The target is prefoldin subunit beta from Thermoprotei.

Target sequence: MGAPVANVSETLRAEVRRYQDLVERLRLIALNKQQLQLQLSEVDSALRELNKLEEDAAVYKVVGSIMVSKKRSDIVEELSELKETLEVRLKTLEKQEDLLRRQLNELERKLARKLGGSTSTAG

Starting nanobody, numbered sequentially rather than by an antibody scheme: QVQLQESGGGLVQPGGSLRLSCAASGFPFFLYWMYWVRQAPEKGLEWVSTISIFGGLTYYKDSVKGRFTVSRDNAKNTLYLQMNSLKPEDAAQYYCARGPPGSDLDELLEYRGQGTQVTVSS

Structure prediction before any mutation:
Amino acid sequence: MGAPVANVSETLRAEVRRYQDLVERLRLIALNKQQLQLQLSEVDSALRELNKLEEDAAVYKVVGSIMVSKKRSDIVEELSELKETLEVRLKTLEKQEDLLRRQLNELERKLARKLGGSTSTAG
Amino acid sequence: QVQLQESGGGLVQPGGSLRLSCAASGFPFFLYWMYWVRQAPEKGLEWVSTISIFGGLTYYKDSVKGRFTVSRDNAKNTLYLQMNSLKPEDAAQYYCARGPPGSDLDELLEYRGQGTQVTVSS
Repeated sequence: MGAPVANVSETLRAEVRRYQDLVERLRLIALNKQQLQLQLSEVDSALRELNKLEEDAAVYKVVGSIMVSKKRSDIVEELSELKETLEVRLKTLEKQEDLLRRQLNELERKLARKLGGSTSTAG
Repeated sequence: QVQLQESGGGLVQPGGSLRLSCAASGFPFFLYWMYWVRQAPEKGLEWVSTISIFGGLTYYKDSVKGRFTVSRDNAKNTLYLQMNSLKPEDAAQYYCARGPPGSDLDELLEYRGQGTQVTVSS
């Protein structure tokens, strides 16, 4: 009984649709955060393994269907820059998530007042 | 990886109380509406209660309204059902489930726990 709010004003129905949209946007942000966290984990693992090698050691980077030889020092620099970029993007998504969570909380409280709170017929 | 584990069931006398808990893991609990459903002998699965992401919206089956209270603690990834004034007809296996807002029983069957037994007698 996640009941719809079929018998309410047009304005209240629009607010329910906004709630549902915000929940969907939160899910998309959570998915994007998960992907960035996986990328960061992969970059961190690579940097740890690279730190075990000589500075001029040859390493191989997979680019599509081919492998390209690169110096350890060059790939460490490349991965460190990628790491910084991913960390900035992750912080941006965290800020967006916090904003959406506050908006959802406010909207839930507003809807609860208009629907009489904890009723079995609300929605 | 989605896991829901119910607990807190048991045997109580008519008029007694129980508090059910549902521990969630393997998914972002704070993104989902949570549901309590139950299955009594000789009956199909029956919706009992629903709670929104922040607990601002709660819904109850008419027969339990005023006696049962659903709540959640997003910091602990836990859903609760306080059951007061229990009646013999409340005896059932109780399950928690997750879903989007407005989930029906078919959607809830996919993501539910193993259940906890509530028995009301003697």

All structures and changes in binding described here are the predictions of a computational model, not experimental observations.

The first step, F54N in the binder's CDR2, scores below the starting design. F54 lies against R101, L104, N105 and E108 on a target helix, and its backbone forms a hydrogen bond with E108. The variant cannot be placed on the target with confidence, but a small, polar asparagine is plausibly a poor substitute for a ring that covers this much surface. The starting sequence remains the working design.

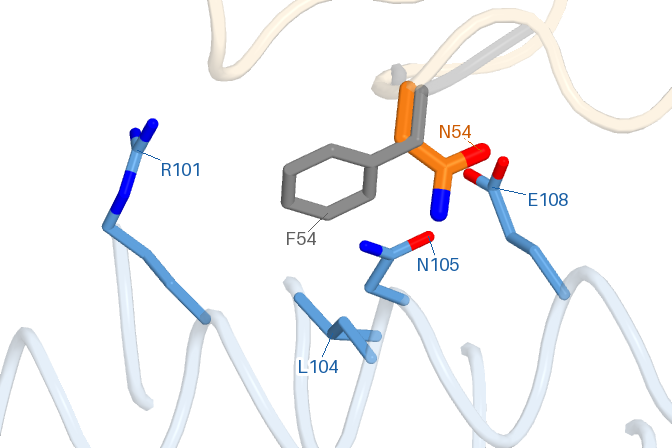
F54N laid onto the earlier pose beside target R101, L104, N105 and E108, with the old side chain in gray, the new one in orange and target residues in blue. Each close-up shows one of several predicted models, with close polar atoms joined by dashes; some don't hold up in repeat predictions, and the text doesn't count them.

F54G+L57I also scores below the working design and is set aside. Glycine removes the side chain at 54 and loosens the backbone, while isoleucine reshapes the CDR2 residue that rests on target L111 and A112. No reliable binding geometry emerges, and the effects of the two mutations cannot be separated.

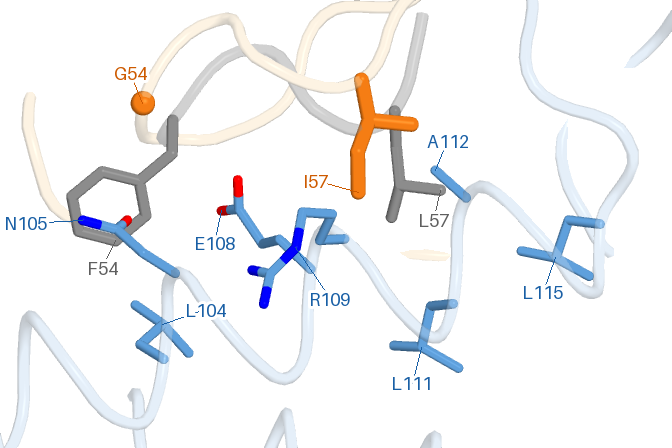
F54G and L57I, with target residues including L104, N105, E108, L111 and A112.

With F54R+T58L, the binder scores below the working design, which is kept. Arginine would bring a positive charge near target R101, and leucine removes the hydroxyl of a CDR2 threonine that touches S118 in a target loop. Either could be unfavorable, although the modelled complex is too uncertain to show the new contacts.

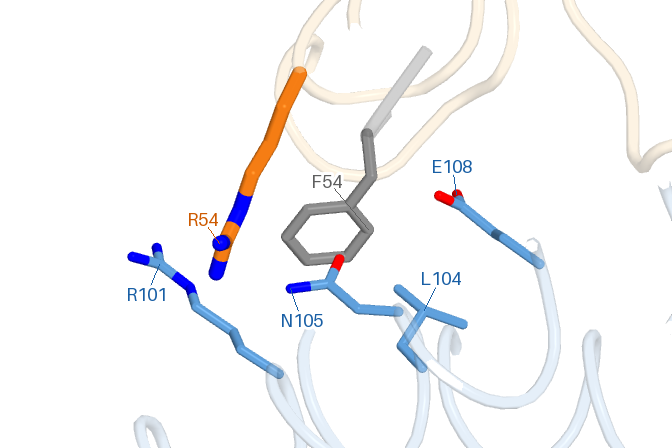
F54R beside target R101, L104, N105 and E108.

The fourth step, F30W+I53L, scores above the working design. In CDR1, F30 touches only target R101, whereas the larger tryptophan also reaches L26 and E97. In CDR2, residue 53 exchanges its contact with target V23 for one with Y19 and keeps its backbone hydrogen bond to E108. The binder shifts, and its G55 loses a backbone bond to the same glutamate. The gain may come from broader packing or from the new seating, so neither mutation can be credited alone. Both are carried forward.

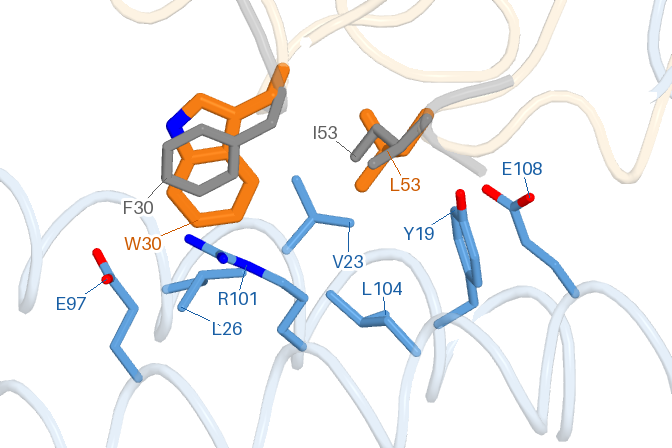
F30W and I53L among target Y19, V23, L26, E97, R101, L104 and E108.

W30D scores above this new working design and replaces it. The tryptophan's packing against target L26, E97 and R101 gives way to a salt bridge between the aspartate and R101, and the binder moves again. Pairing with the arginine's charge appears to be worth more here than covering it with a large ring.

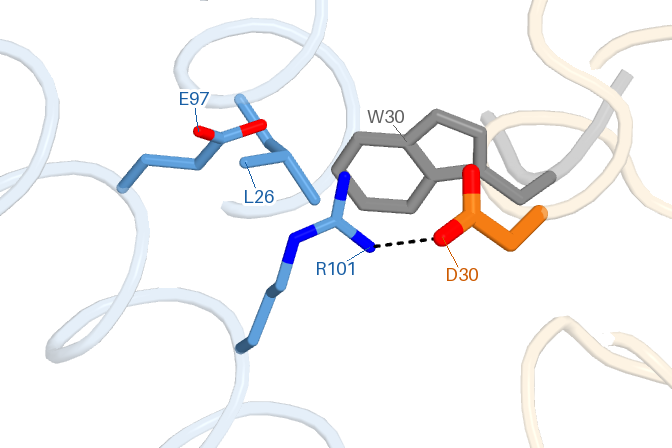
W30D with target L26, E97 and R101.

F54M, tried next, scores far below the working design and is not kept. Methionine is hydrophobic but flexible, and lacks the flat face that phenylalanine presents to target R101, L104, N105 and E108. The variant has no dependable placement, which suggests that the interface at this stage relies heavily on the ring.

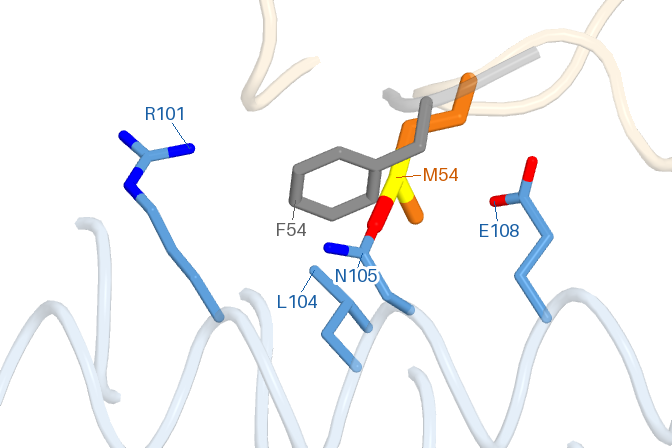
F54M beside target R101, L104, N105 and E108.

The pair L31F+L57F scores below the working design. In CDR1, residue 31 keeps its contacts with target L26 and R27 and adds A30, E97 and R101. Residue 57 likewise spreads from target L111 and A112 to include P4, E108 and L115. These added contacts do not explain the result, but they show that touching more of the target need not improve a design. Both leucines stay.

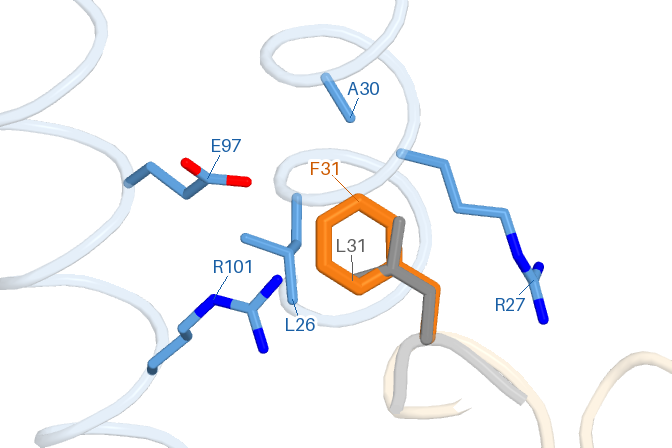
L31F with target L26, R27, A30, E97 and R101.

In the eighth step, L57I+P100D scores above the working design. P100 in CDR3 has no lasting contact with the target, whereas aspartate forms a salt bridge with target R27. Isoleucine at 57 retains target L111 and A112 and also touches E108. As the binder resettles, its L31 gains a backbone hydrogen bond to R27 and its L53 packs against target Y19 and L104. In exchange, binder Y32 loses a hydrogen bond to R27, and F54 leaves target R101. The new charge pair is an attractive explanation, though this step does not isolate it. Both mutations enter the working design.

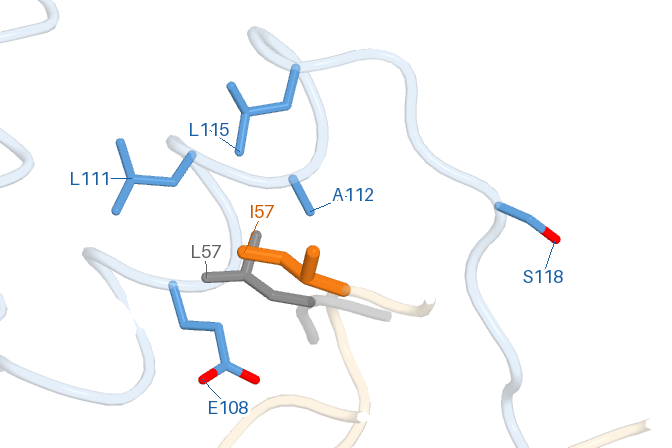
L57I beside target E108, L111, A112, L115 and S118.

D30L+Y32T scores far below the working design and is discarded. Leucine cannot form the salt bridge with target R101, and threonine is much shorter than the CDR1 tyrosine that leans on target R27. The variant's position on the target is unresolved, but disturbing the partners of both arginines at once could account for so large a loss.

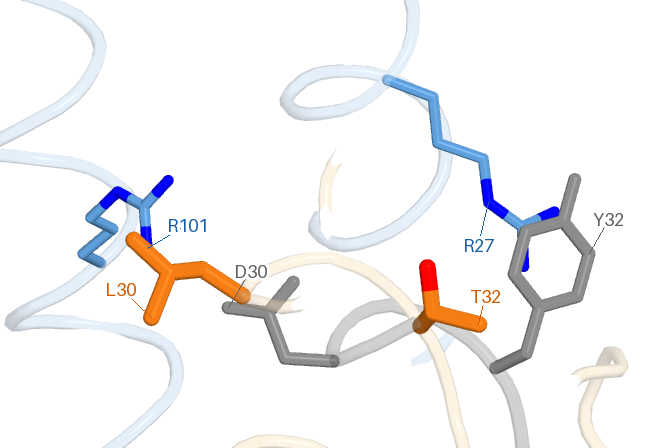
D30L and Y32T with target R27 and R101.

Combining D30Y+F54D likewise yields a variant that scores far below the working design. It gives up the charge that pairs with target R101, along with the ring that covers target L104, N105 and E108, and it would put a carboxylate near E108. Without a trustworthy model of the complex, these possible costs cannot be weighed. Neither mutation is retained.

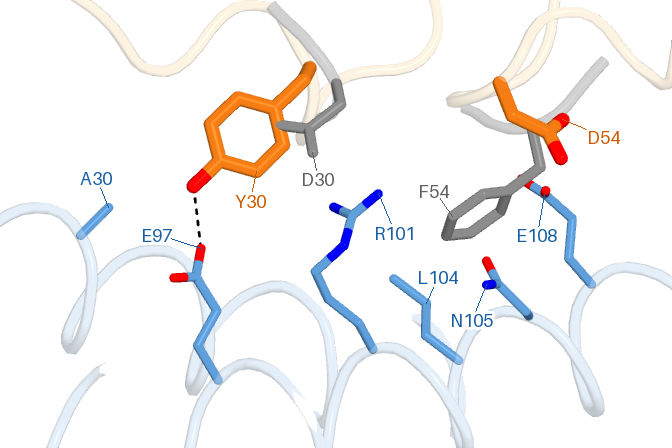
D30Y and F54D among target A30, E97, R101, L104, N105 and E108.

The eleventh step returns to F54M, which now scores about level with the working design. Methionine keeps the packing against target N105 and E108 and the backbone hydrogen bond to E108, but loses L104, while binder I57 slips off E108. The same mutation was very costly before L57I+P100D, so that pair seems to have made the interface less dependent on the ring. With no clear gain, F54 stays.

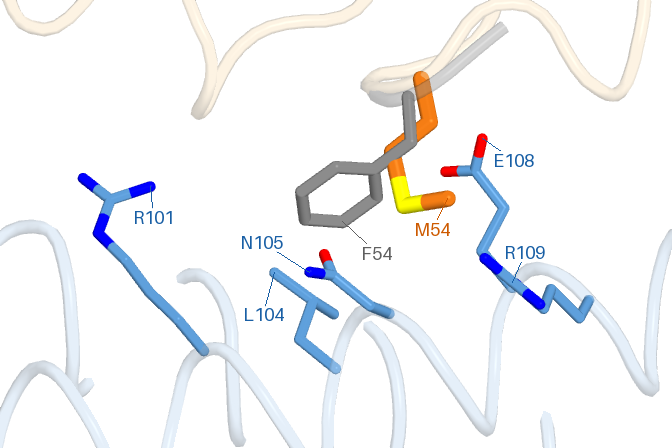
F54M with target R101, L104, N105, E108 and R109.

G56D in CDR2 scores about the same as the working design and is not adopted. The backbone hydrogen bond from residue 56 to target E108 survives, and the new side chain rests against that glutamate, bringing two negative charges close together. Added packing and repulsion may roughly cancel.

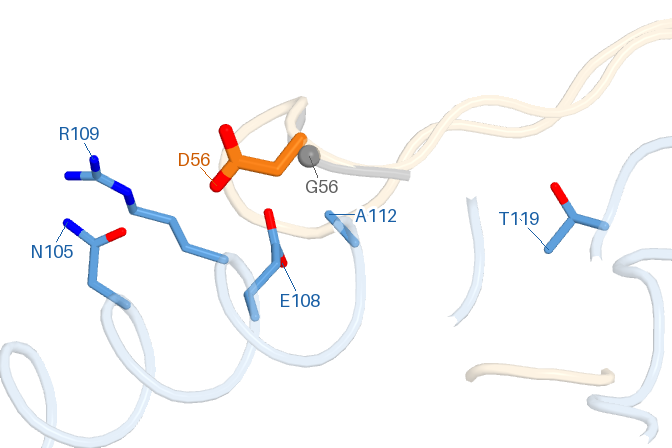
G56D beside target N105, E108, R109, A112 and T119.

On its own, F54D scores below the working design. Aspartate makes no persistent contact, so both the packing against target L104, N105 and E108 and the backbone bond to E108 disappear. The binder shifts, with its L31 and Y32 leaving target R27 for V23 and its P28 meeting R27 instead. A short acidic side chain probably suits neither the leucine nor the glutamate of this patch, and the disturbance reaches as far as CDR1. Phenylalanine is again retained.

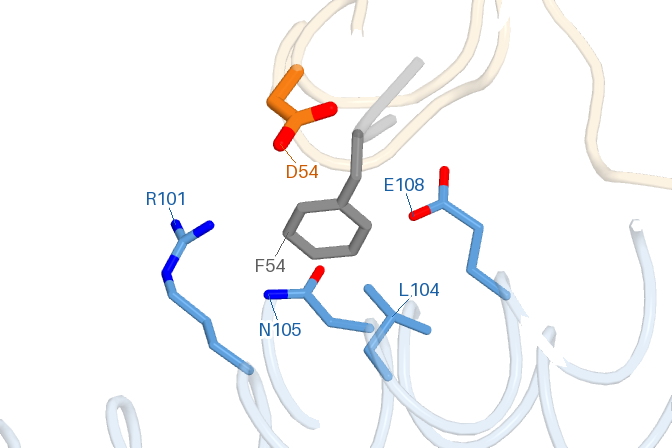
F54D beside target R101, L104, N105 and E108.

P101M in CDR3 scores above the working design and is carried forward. Proline touches only target Y19, whereas methionine also reaches V16, about one helical turn away. Elsewhere, binder T58 gains a hydrogen bond to the backbone of target T119. The longer nonpolar side chain plausibly fits the hydrophobic surface of V16 and Y19, although freeing the loop from proline's constraint may also contribute.

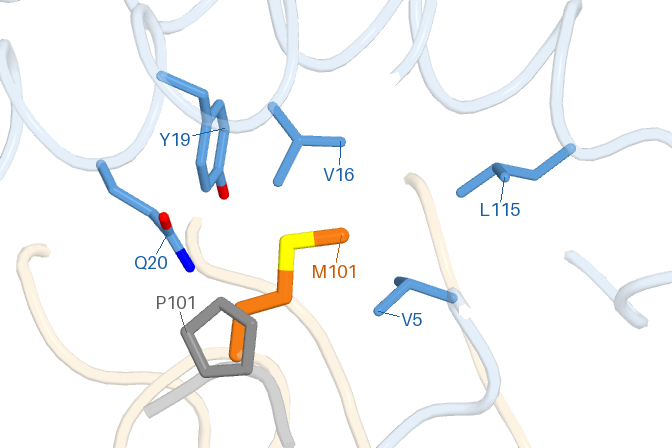
P101M with target V5, V16, Y19, Q20 and L115.

The Y32K variant scores below the working design. Tyrosine lies against target R27, and lysine replaces that contact with a positive charge close to the arginine's own. Binder I57 also loses touch with target L111. Repulsion and the loss of aromatic packing are the likely causes, and Y32 is kept.

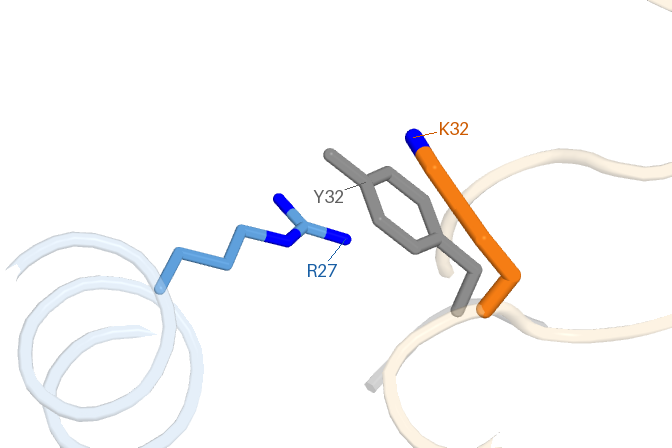
Y32K beside target R27.

With S103A in CDR3, the binder scores roughly on a par with the working design. Neither serine nor alanine engages the target consistently, which fits the lack of effect. The hydrogen bond from binder T58 to the backbone of target T119 is lost, apparently at little cost. The serine remains.

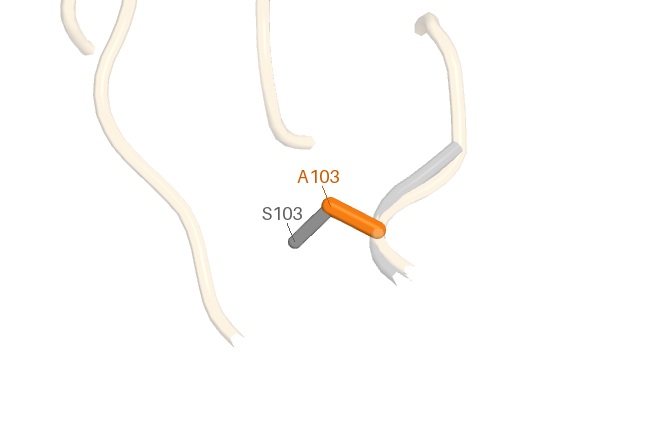
S103A, with no target residue near enough to be drawn.

W33V+I57W scores below the working design and is dropped. W33 in CDR1 both packs against target Y19 and forms a hydrogen bond with it, whereas valine only grazes it. Tryptophan at 57 keeps target A112 but trades L111 for L115. Binder L53 leaves target L104, gaining contact with V23 and a backbone bond to Y19, and binder W47 meets target P4. The hydrogen bonds from binder G55 to E108 and from T58 to T119 are lost. A weaker modelled hold on Y19 is a reasonable explanation, but the added bulk at 57 may matter as well.

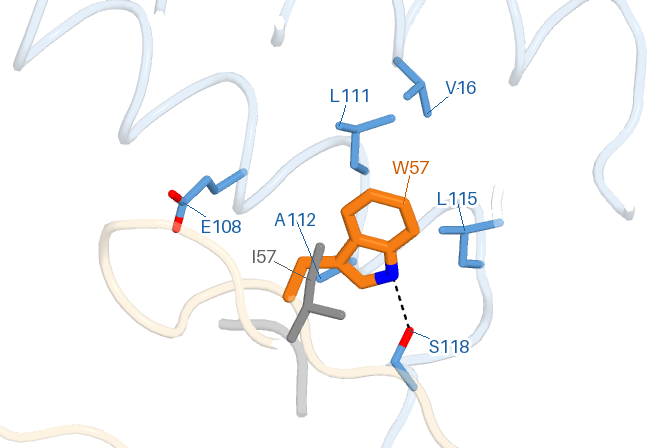
I57W among target V16, E108, L111, A112, L115 and S118.

The best design overall is the one reached in the fourteenth step, which carries F30D+I53L+L57I+P100D+P101M relative to the starting nanobody. It scores far above the start, and its interface is predicted with moderate confidence.

Final sequence: QVQLQESGGGLVQPGGSLRLSCAASGFPFDLYWMYWVRQAPEKGLEWVSTISLFGGITYYKDSVKGRFTVSRDNAKNTLYLQMNSLKPEDAAQYYCARGDMGSDLDELLEYRGQGTQVTVSS

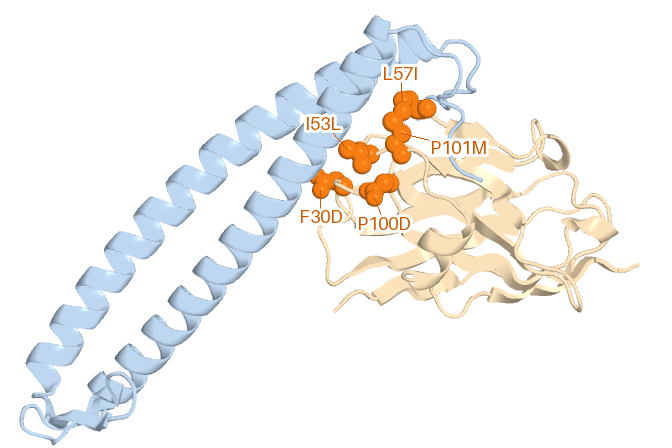
The whole final complex, with the target in pale blue, the binder in pale orange and the side chains that differ from the start as orange spheres.

Taken together, the predictions favor a binder that meets the target's helical arginines with acidic side chains and its nonpolar patches with well-fitted hydrophobic ones. Aspartate at binder position 30 pairs with target R101, and aspartate at 100 pairs with R27 despite lying near target E24, though only the former was tested alone. Around target R27, the favored design also keeps leucine at 31 and tyrosine at 32. Target Y19 is held by binder W33, L53 and M101, with the clearest evidence for a long nonpolar side chain at 101 that also reaches target V16.

In CDR2, the predictions favor a loop that surrounds target E108 with hydrogen bonds, from S52 and the backbone of residues 53 to 56. Position 54 is best served by a large hydrophobic side chain: phenylalanine works throughout, while methionine matches it only once the interface has improved elsewhere. Isoleucine at 57 covers target L111 and A112, and T58 bonds to the backbone of the nearby target loop. The changes to avoid are small, polar or charged residues at 54, a positive charge at 32 and, on the evidence of paired mutations, removal of the acid at 30. Aromatic residues at 31 and 57 and a small residue at 33 also appear only in pairs that fare worse, so they deserve caution even where they add contacts.